Engineer: A tryptophan sits next to the very end of the target, in a loop the antibody gathers around. The target is the flagellar protein FliT from Pantoea, and the binder is an Fv.

Target sequence: MTEQDMQLLRDVLIGEATLAILNDNTRVSWPGILNKLNSFLKTESDIHRIDALKLAINDVSDEIKRRDALQRSAMGEFTMNSTDSYDDLTWH

Starting design: VH: EVQLVQSGAEVKKPGASVKVSCKASGYTFTSRNMHWVRQAPGQGLEWIGGIKPSYGETIYRRKFQGRVTMTADTSTSTVYMELSSLRSEDTAVYYCARDFNGPLHFWGQGTLVTVSS VL: DVQVTQSPSSLSASVGDRVTITCRSSQSLVNNLGSDLLSWYLHKPGKAPQLLIYEASNRASGVPDRFSGSGSGTDFTLTISSLQPEDFATYYCMQYRYNPLTFGQGTKVEIK

Predicted starting complex, target first:
């Protein structure tokens, strides 16, 4: 599987998480997408989809961290739960 | 096909600065992170830091904090690493490396920086 | 900083030999998703490093089947099942769970 194929699969999986949220009649949010991606990972057995799910989880987690850092700068409080993070790197 | 092409070798005096470029092609430049790794003569590999090109967020190894600056130019798909206050122990081959979810998947050809009196 | 220590520092082997290199981390590299964030690289003089293994056991694209990774937590192994002449190189492990990213000191594999 090429890197371009993996990137496409990652995008498809984020889309599937979004559709699952919409099918539940729930508002779409980045934390909601992350929760769905973690649920998908628990039952996935295909190694390429597992790799793509981990990629998606990392990218979505980084976006949540970035948004929380921007809000924290404006309001002075950090509210992000990082237990679902792929790694423990903090970018500034 | 992913390619990372770095600028040419540099010779510097102690106290000077060096700015190494890394031009990326073959992928969406802002989708993945870029790292810099160096190898001094007779030594192993040493991570310097990294940058997320989309917003310019960085992470630096503490020993380089205050001496290193990494930037990205999305219009030219190029990452730069500038190292200031050079010492002889900064003599090394400097690599850019693009990650793919953490591991350093693609590497530039390396740039020799020599710091001598 | 998380230290990763390789063993041995160097070794000599013949073409066709099974070679094993170990990497030990001062902290567990398993993340909350159950992935071990350890990678292996091959580095030849005058060339860029090449990724061999990611997440402890996954072979990178285009890497020959003779390379395999194993281990979990703090103890990891790279295995070359049948050493080839082109495998003469220095091998590095790298942990990428914690800041700073850290490499092992390297293992030089020499062909007899």
């Amino acid at each position: 599987m090429t890197e371009q194929d993996m990137q496409l699969l990652r995008d498809v999986l984020i889309g599937e998480a979004t559709l699952a949220i919409l099918n539940d009649n729930t508002r779409v949010s980045w934390p909601g997408i992350l929760n769905k991606l973690n649920s998908f990972l628990k039952t996935e057995s295909d190694i390429h989809r597992i790799d793509a799910l981990k990629l998606a989880i990392n990218d979505v987690s980084d976006e949540i961290k970035r948004r929380d850092a921007l809000q924290r700068s404006a309001m002075g409080e950090f509210t992000m739960n990082s237990t679902d993070s792929y790694d423990d790197l903090t970018w500034h | 096909e992913v390619q990372l092409v770095q600028s040419g070798a540099e010779v510097k005096k102690p106290g000077a600065s060096v700015k190494v470029s890394c031009k990326a092609s073959g992928y969406t430049f802002t989708s993945r992170n870029m790292h810099w790794v160096r190898q001094a003569p007779g030594q192993g590999l040493e991570w310097i830091g990294g940058i997320k090109p989309s917003y310019g967020e960085t992470i630096y190894r503490r020993k380089f904090q205050g001496r290193v600056t990494m930037t990205a130019d999305t219009s030219t798909s190029t990452v730069y690493m500038e190292l200031s206050s050079l010492r002889s122990e900064d003599t090394a081959v400097y690599y850019c490396a693009r990650d793919f979810n953490g591991p350093l998947h693609f590497w530039g050809q390396g740039t020799l920086v020599t710091v001598s009196s | 900083d998380v230290q990763v220590t390789q063993s041995p520092s160097s070794l000599s082997a013949s073409v066709g030999d099974r070679v094993t290199i170990t990497c030990r981390s001062s902290q567990s590299l398993v993340n909350n998703l159950g992935s071990d964030l350890l990678s292996w690289y091959l580095h030849k003089p005058g060339k860029a490093p090449q990724l061999l293994i990611y997440e402890a056991s996954n072979r990178a694209s285009g890497v020959p089947d003779r390379f395999s990774g194993s281990g979990s937590g703090t103890d990891f192994t790279l295995t070359i099942s049948s050493l080839q002449p082109e495998d003469f190189a220095t091998y590095y492990c790298m942990q990428y769970r914690y800041n700073p990213l850290t490499f092992g000191q390297g293992t030089k594999v020499e062909i007899k």

Analyst: That is target W91, numbering sequentially along each chain, as for VH and VL. The site covers that tail and neighboring helices. Every structure and outcome here is computed rather than measured, with effects on binding read from models of the complex. Each step is compared with the incumbent, the best design so far.

Engineer: What does VL N31I do?

Analyst: Predicted binding is weaker. The asparagine hydrogen-bonds to the backbone of target Y86, which an isoleucine side chain cannot do. The variant has no reliable placement, so a preference for polarity here is only an inference.

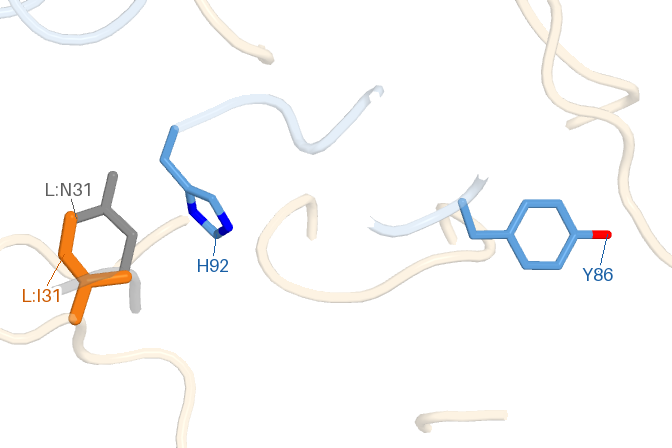
VL N31I near target Y86 and H92, with the old side chain gray, the new one orange and target residues blue. Only one of the repeated predictions is pictured each time, with dashes for its possible hydrogen bonds; some don't hold up in repeat predictions, and the text doesn't count them.

Engineer: And VH T58I?

Analyst: Computed binding holds about level. The backbone hydrogen bond to target H92 goes, and the binder shifts, losing contacts with target L55 and Y86. The contacts don't explain why that costs so little. The start remains the incumbent.

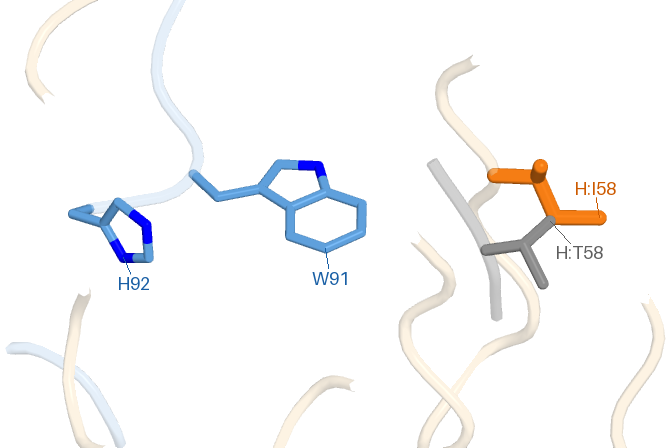
VH T58I beside target W91 and H92.

Engineer: What about VH F106Y?

Analyst: Predicted binding is essentially unchanged. Either ring only grazes target E3, so the added hydroxyl seems to have little to do. Phenylalanine stays.

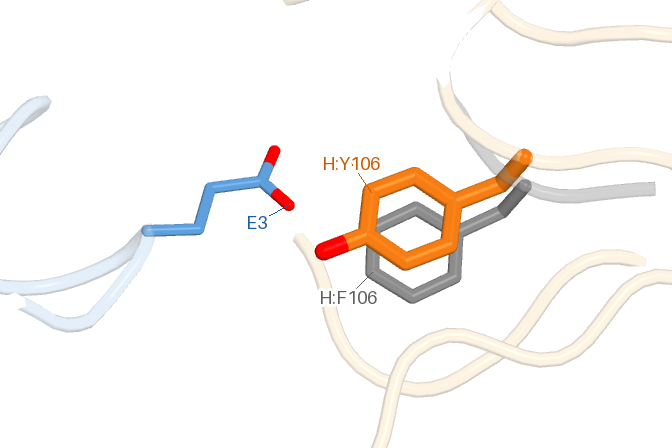
VH F106Y with target E3.

Engineer: How does VH H105K fare?

Analyst: Computed binding goes up. In CDR-H3, the histidine hardly reaches target E3, whereas the longer, positively charged lysine forms a salt bridge with it. VH F106 also settles against E3, and VH F100 against target D51. Charge pairing is the likely benefit, and the mutation joins the incumbent.

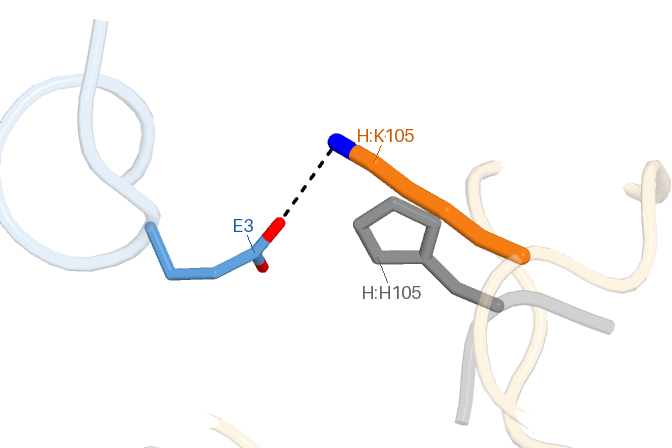
VH H105K with target E3.

Engineer: What happens with VL E55S?

Analyst: Predicted binding is much weaker. This CDR-L2 glutamate lies against target K54, forms a salt bridge with it and hydrogen-bonds to target Y86. Serine is short and neutral, so it probably cannot link the two, though the model finds no dependable pose to show that.

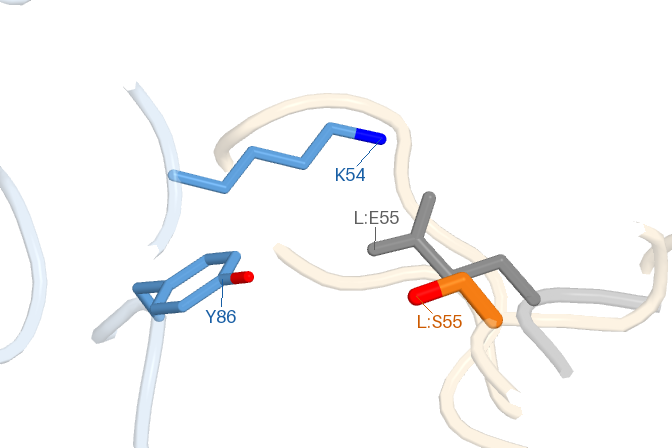
VL E55S near target K54 and Y86.

Engineer: And VH K52R together with VH E57D?

Analyst: Computed binding drops sharply, leaving the pose uncertain. In the incumbent, both CDR-H2 residues rest on target W91, while the lysine pairs with target D62 and the glutamate touches target H92. Both charges are preserved, which suggests that length and shape matter, but neither mutation can be blamed alone.

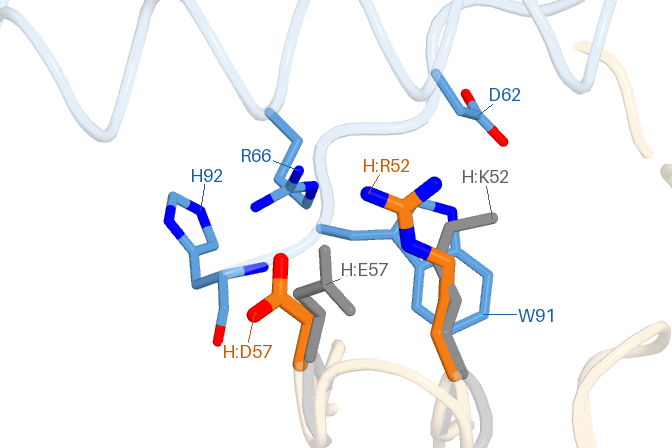
VH K52R and E57D laid onto the incumbent's pose, with target D62, R66, W91 and H92.

Engineer: What comes of VH F100Y?

Analyst: It weakens predicted binding. The ring keeps target L55 but trades target D51 for M6, and VH K105 and F106 lose their hold on target E3. Making room for the hydroxyl may nudge CDR-H3 into a poorer fit. Phenylalanine is retained.

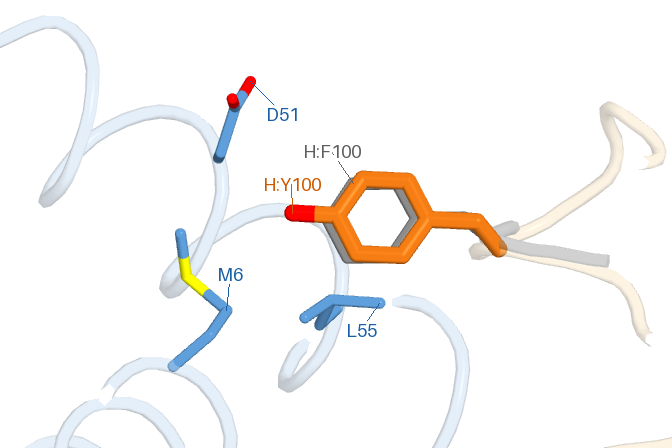
VH F100Y among target M6, D51 and L55.

Engineer: How about VL N31D?

Analyst: There is no clear change in computed binding, so asparagine stays. Aspartate gives up the contacts with target Y86, so that hydrogen bond looks dispensable. Given the isoleucine result, being small and polar may matter more. The VH K105 and F106 contacts with target E3 vanish here too, so their loss alone may not explain the previous step.

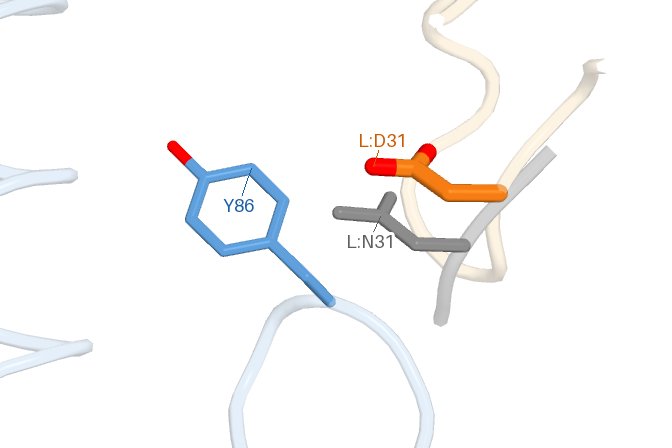
VL N31D beside target Y86.

Engineer: What does VL R97N do?

Analyst: Predicted binding stays about the same. The CDR-L3 arginine holds target D88 through a salt bridge and a backbone hydrogen bond. Asparagine makes no lasting contact, and VH N101 leaves target L55. Perhaps water competes well for that charge pair, limiting its worth. The incumbent keeps arginine.

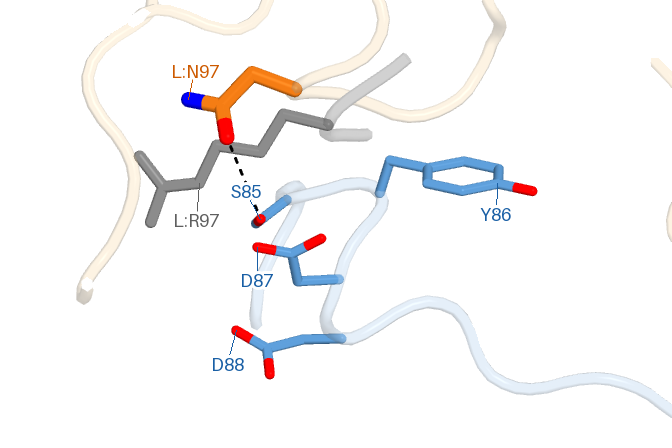
VL R97N along target S85, Y86, D87 and D88.

Engineer: And VH N101F with VL S35F?

Analyst: The pair gives stronger predicted binding. VH F101 gives up hydrogen bonds to target N58 and the K54 backbone, and lies across target D51, K54, L55, N58 and Y86. VL F35 replaces a hydrogen bond to K54 with packing against target L41 and K54. CDR-H2 also gains packing on target D62 and R66. Even charged residues have carbon stretches that a ring can cover, which may explain the gain. Both mutations carry forward, their separate shares unknown.

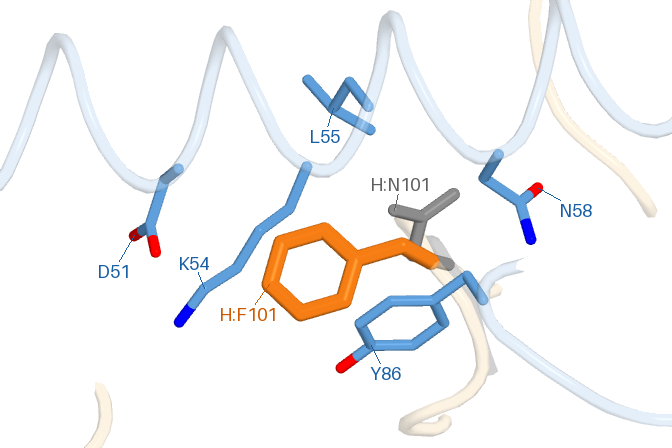
VH N101F among target D51, K54, L55, N58 and Y86.

Engineer: What about VH N33V with VL Y54R?

Analyst: Computed binding goes far down, and no trustworthy pose emerges. VH N33 rests against target W91, and VL Y54, a framework residue, hydrogen-bonds to target D51. Branched valine might crowd the tryptophan, or arginine might be repelled by target K54, but this step cannot separate the two.

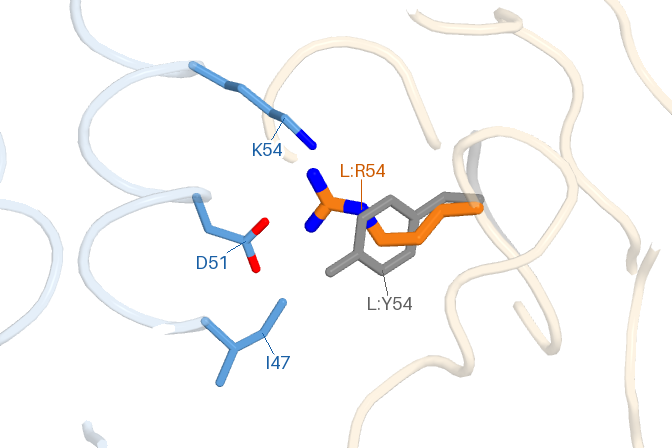
VL Y54R laid onto the incumbent's pose, near target I47, D51 and K54.

Engineer: How do VH H35L and VH K52F fare together?

Analyst: Predicted binding is far weaker, with no convincing placement. Both original residues touch target W91, and the lysine also forms the salt bridge to target D62, which phenylalanine cannot make. The tryptophan's surroundings seem to need more than hydrophobic side chains, though either mutation could be responsible.

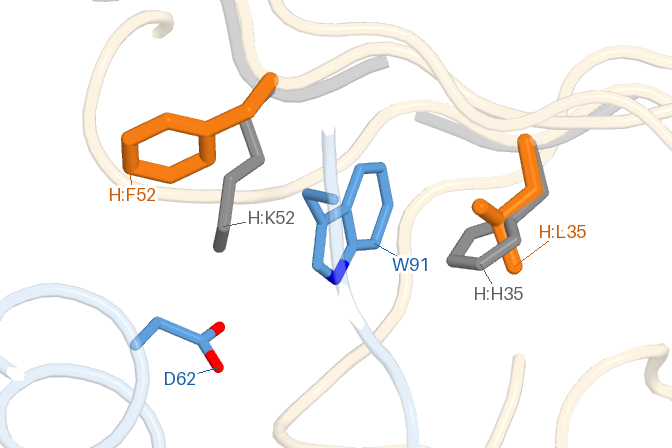
VH H35L and K52F laid onto the incumbent's pose, with target D62 and W91.

Engineer: What happens with VH S31Y?

Analyst: Computed binding rises. Serine only skims target Q7 and D59, while tyrosine lies against target Q7 and R10. Hydrogen bonds also appear from the VH G26 backbone to target Q4, VH T28 to target Q7, and VH R32 to target N58. The ring plausibly helps seat CDR-H1 on the helices, and it enters the incumbent.

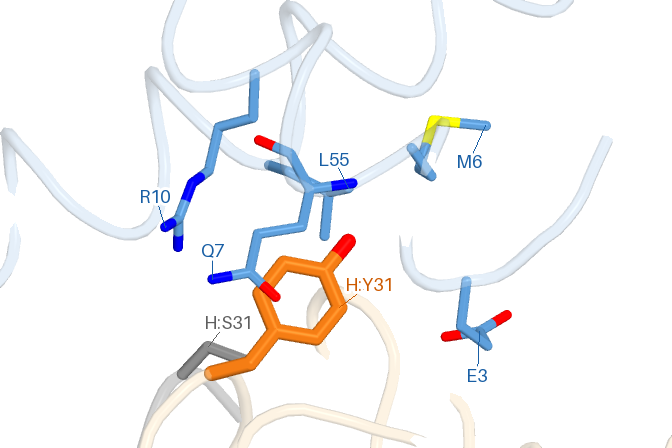
VH S31Y near target E3, M6, Q7, R10 and L55.

Engineer: And VL L101Y?

Analyst: It makes little difference to predicted binding. Either side chain meets target L89, so the ring finds no new partner, and the bond from VH G26 to target Q4 is lost. Leucine stays.

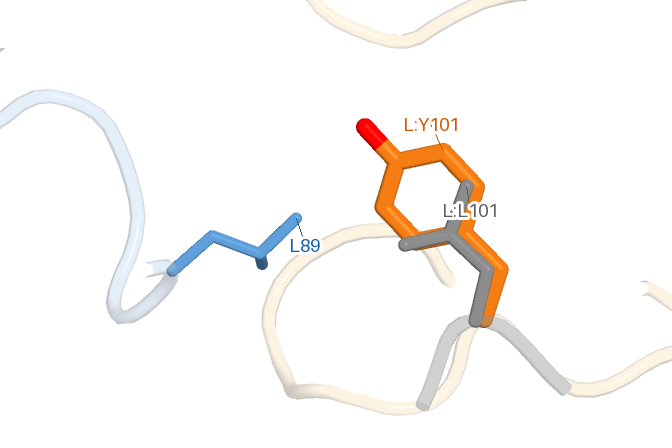
VL L101Y beside target L89.

Engineer: What about VL N31W with VL N99M?

Analyst: Computed binding falls steeply. The new tryptophan meets target L89 instead of bonding to the Y86 backbone, and methionine reaches target W91 where asparagine only brushes L89. The binder shifts, gaining hydrogen bonds from VH K52 to target T90 and VH R32 to target Q7. Meanwhile VH G26, T28 and Y31 lose target Q4, Q7 and R10, respectively. Added bulk at the tail may unseat CDR-H1, but neither mutation is isolated.

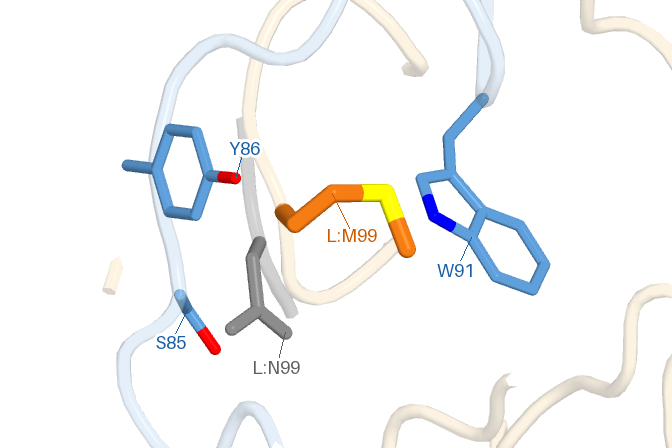
VL N99M with the incumbent laid onto the new pose, near target S85, Y86 and W91.

Engineer: What does VH G26S do?

Analyst: Predicted binding becomes much weaker. Serine hydrogen-bonds to target E3 in place of glycine's backbone bond to target Q4, and VH F100 picks up target M6. However, VH T28, Y31 and R32 lose their respective contacts with target Q7, R10 and N58. Glycine allows backbone angles that other residues resist, so serine may distort the loop.

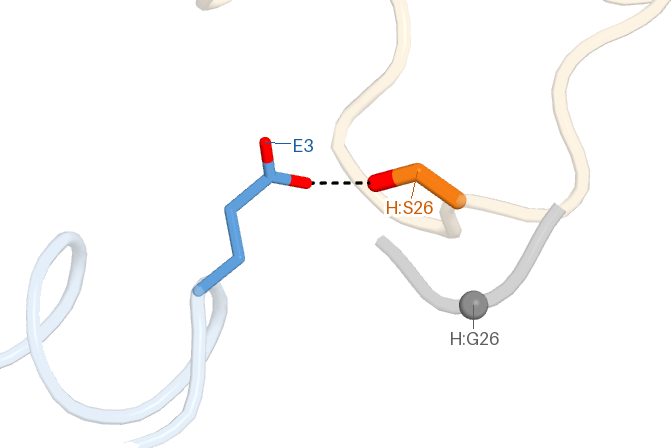
VH G26S with target E3.

Engineer: Which design comes out best overall?

Analyst: The one carrying VH S31Y, N101F and H105K with VL S35F. Its predicted binding is far stronger than the start's, with moderate confidence in the modelled interface.

Final design: VH: EVQLVQSGAEVKKPGASVKVSCKASGYTFTYRNMHWVRQAPGQGLEWIGGIKPSYGETIYRRKFQGRVTMTADTSTSTVYMELSSLRSEDTAVYYCARDFFGPLKFWGQGTLVTVSS VL: DVQVTQSPSSLSASVGDRVTITCRSSQSLVNNLGFDLLSWYLHKPGKAPQLLIYEASNRASGVPDRFSGSGSGTDFTLTISSLQPEDFATYYCMQYRYNPLTFGQGTKVEIK

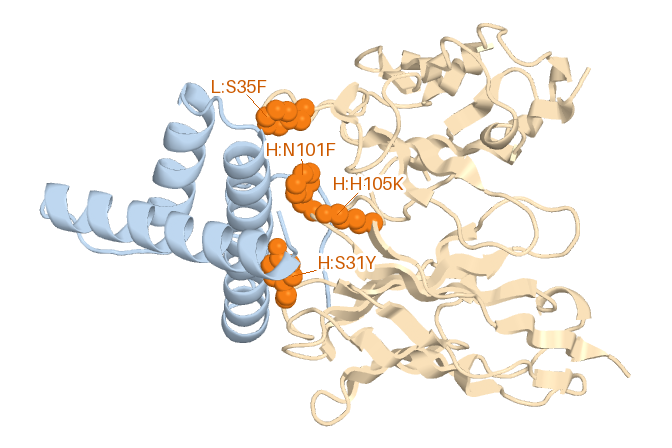
The final complex, with the target pale blue, the binder pale orange and side chains that differ from the start as orange spheres.

Engineer: So what does this target want from a binder?

Analyst: On the helices, the predictions favor aromatic rings: VH Y31 against target Q7 and R10, VH F100 on target L55, and the pair of VH F101 and VL F35 around target K54. They also favor opposite charges with enough reach, namely VH K105 for target E3 and VL E55 for target K54.

Around target W91, they favor keeping VH N33, H35, K52 and E57, and likewise VL Y54 at target D51, although that evidence comes only from paired mutations. VL position 31 does best small and polar, and VH position 26 as glycine. VH 58 and 106 and VL 97 and 101 tolerate the substitutions tried.

The predictions argue against a hydroxyl on VH F100, serine at VL 55 or VH 26, and added bulk at VL 31 and 99 together. A new contact appears to be worth little if it unsettles a loop that already fits.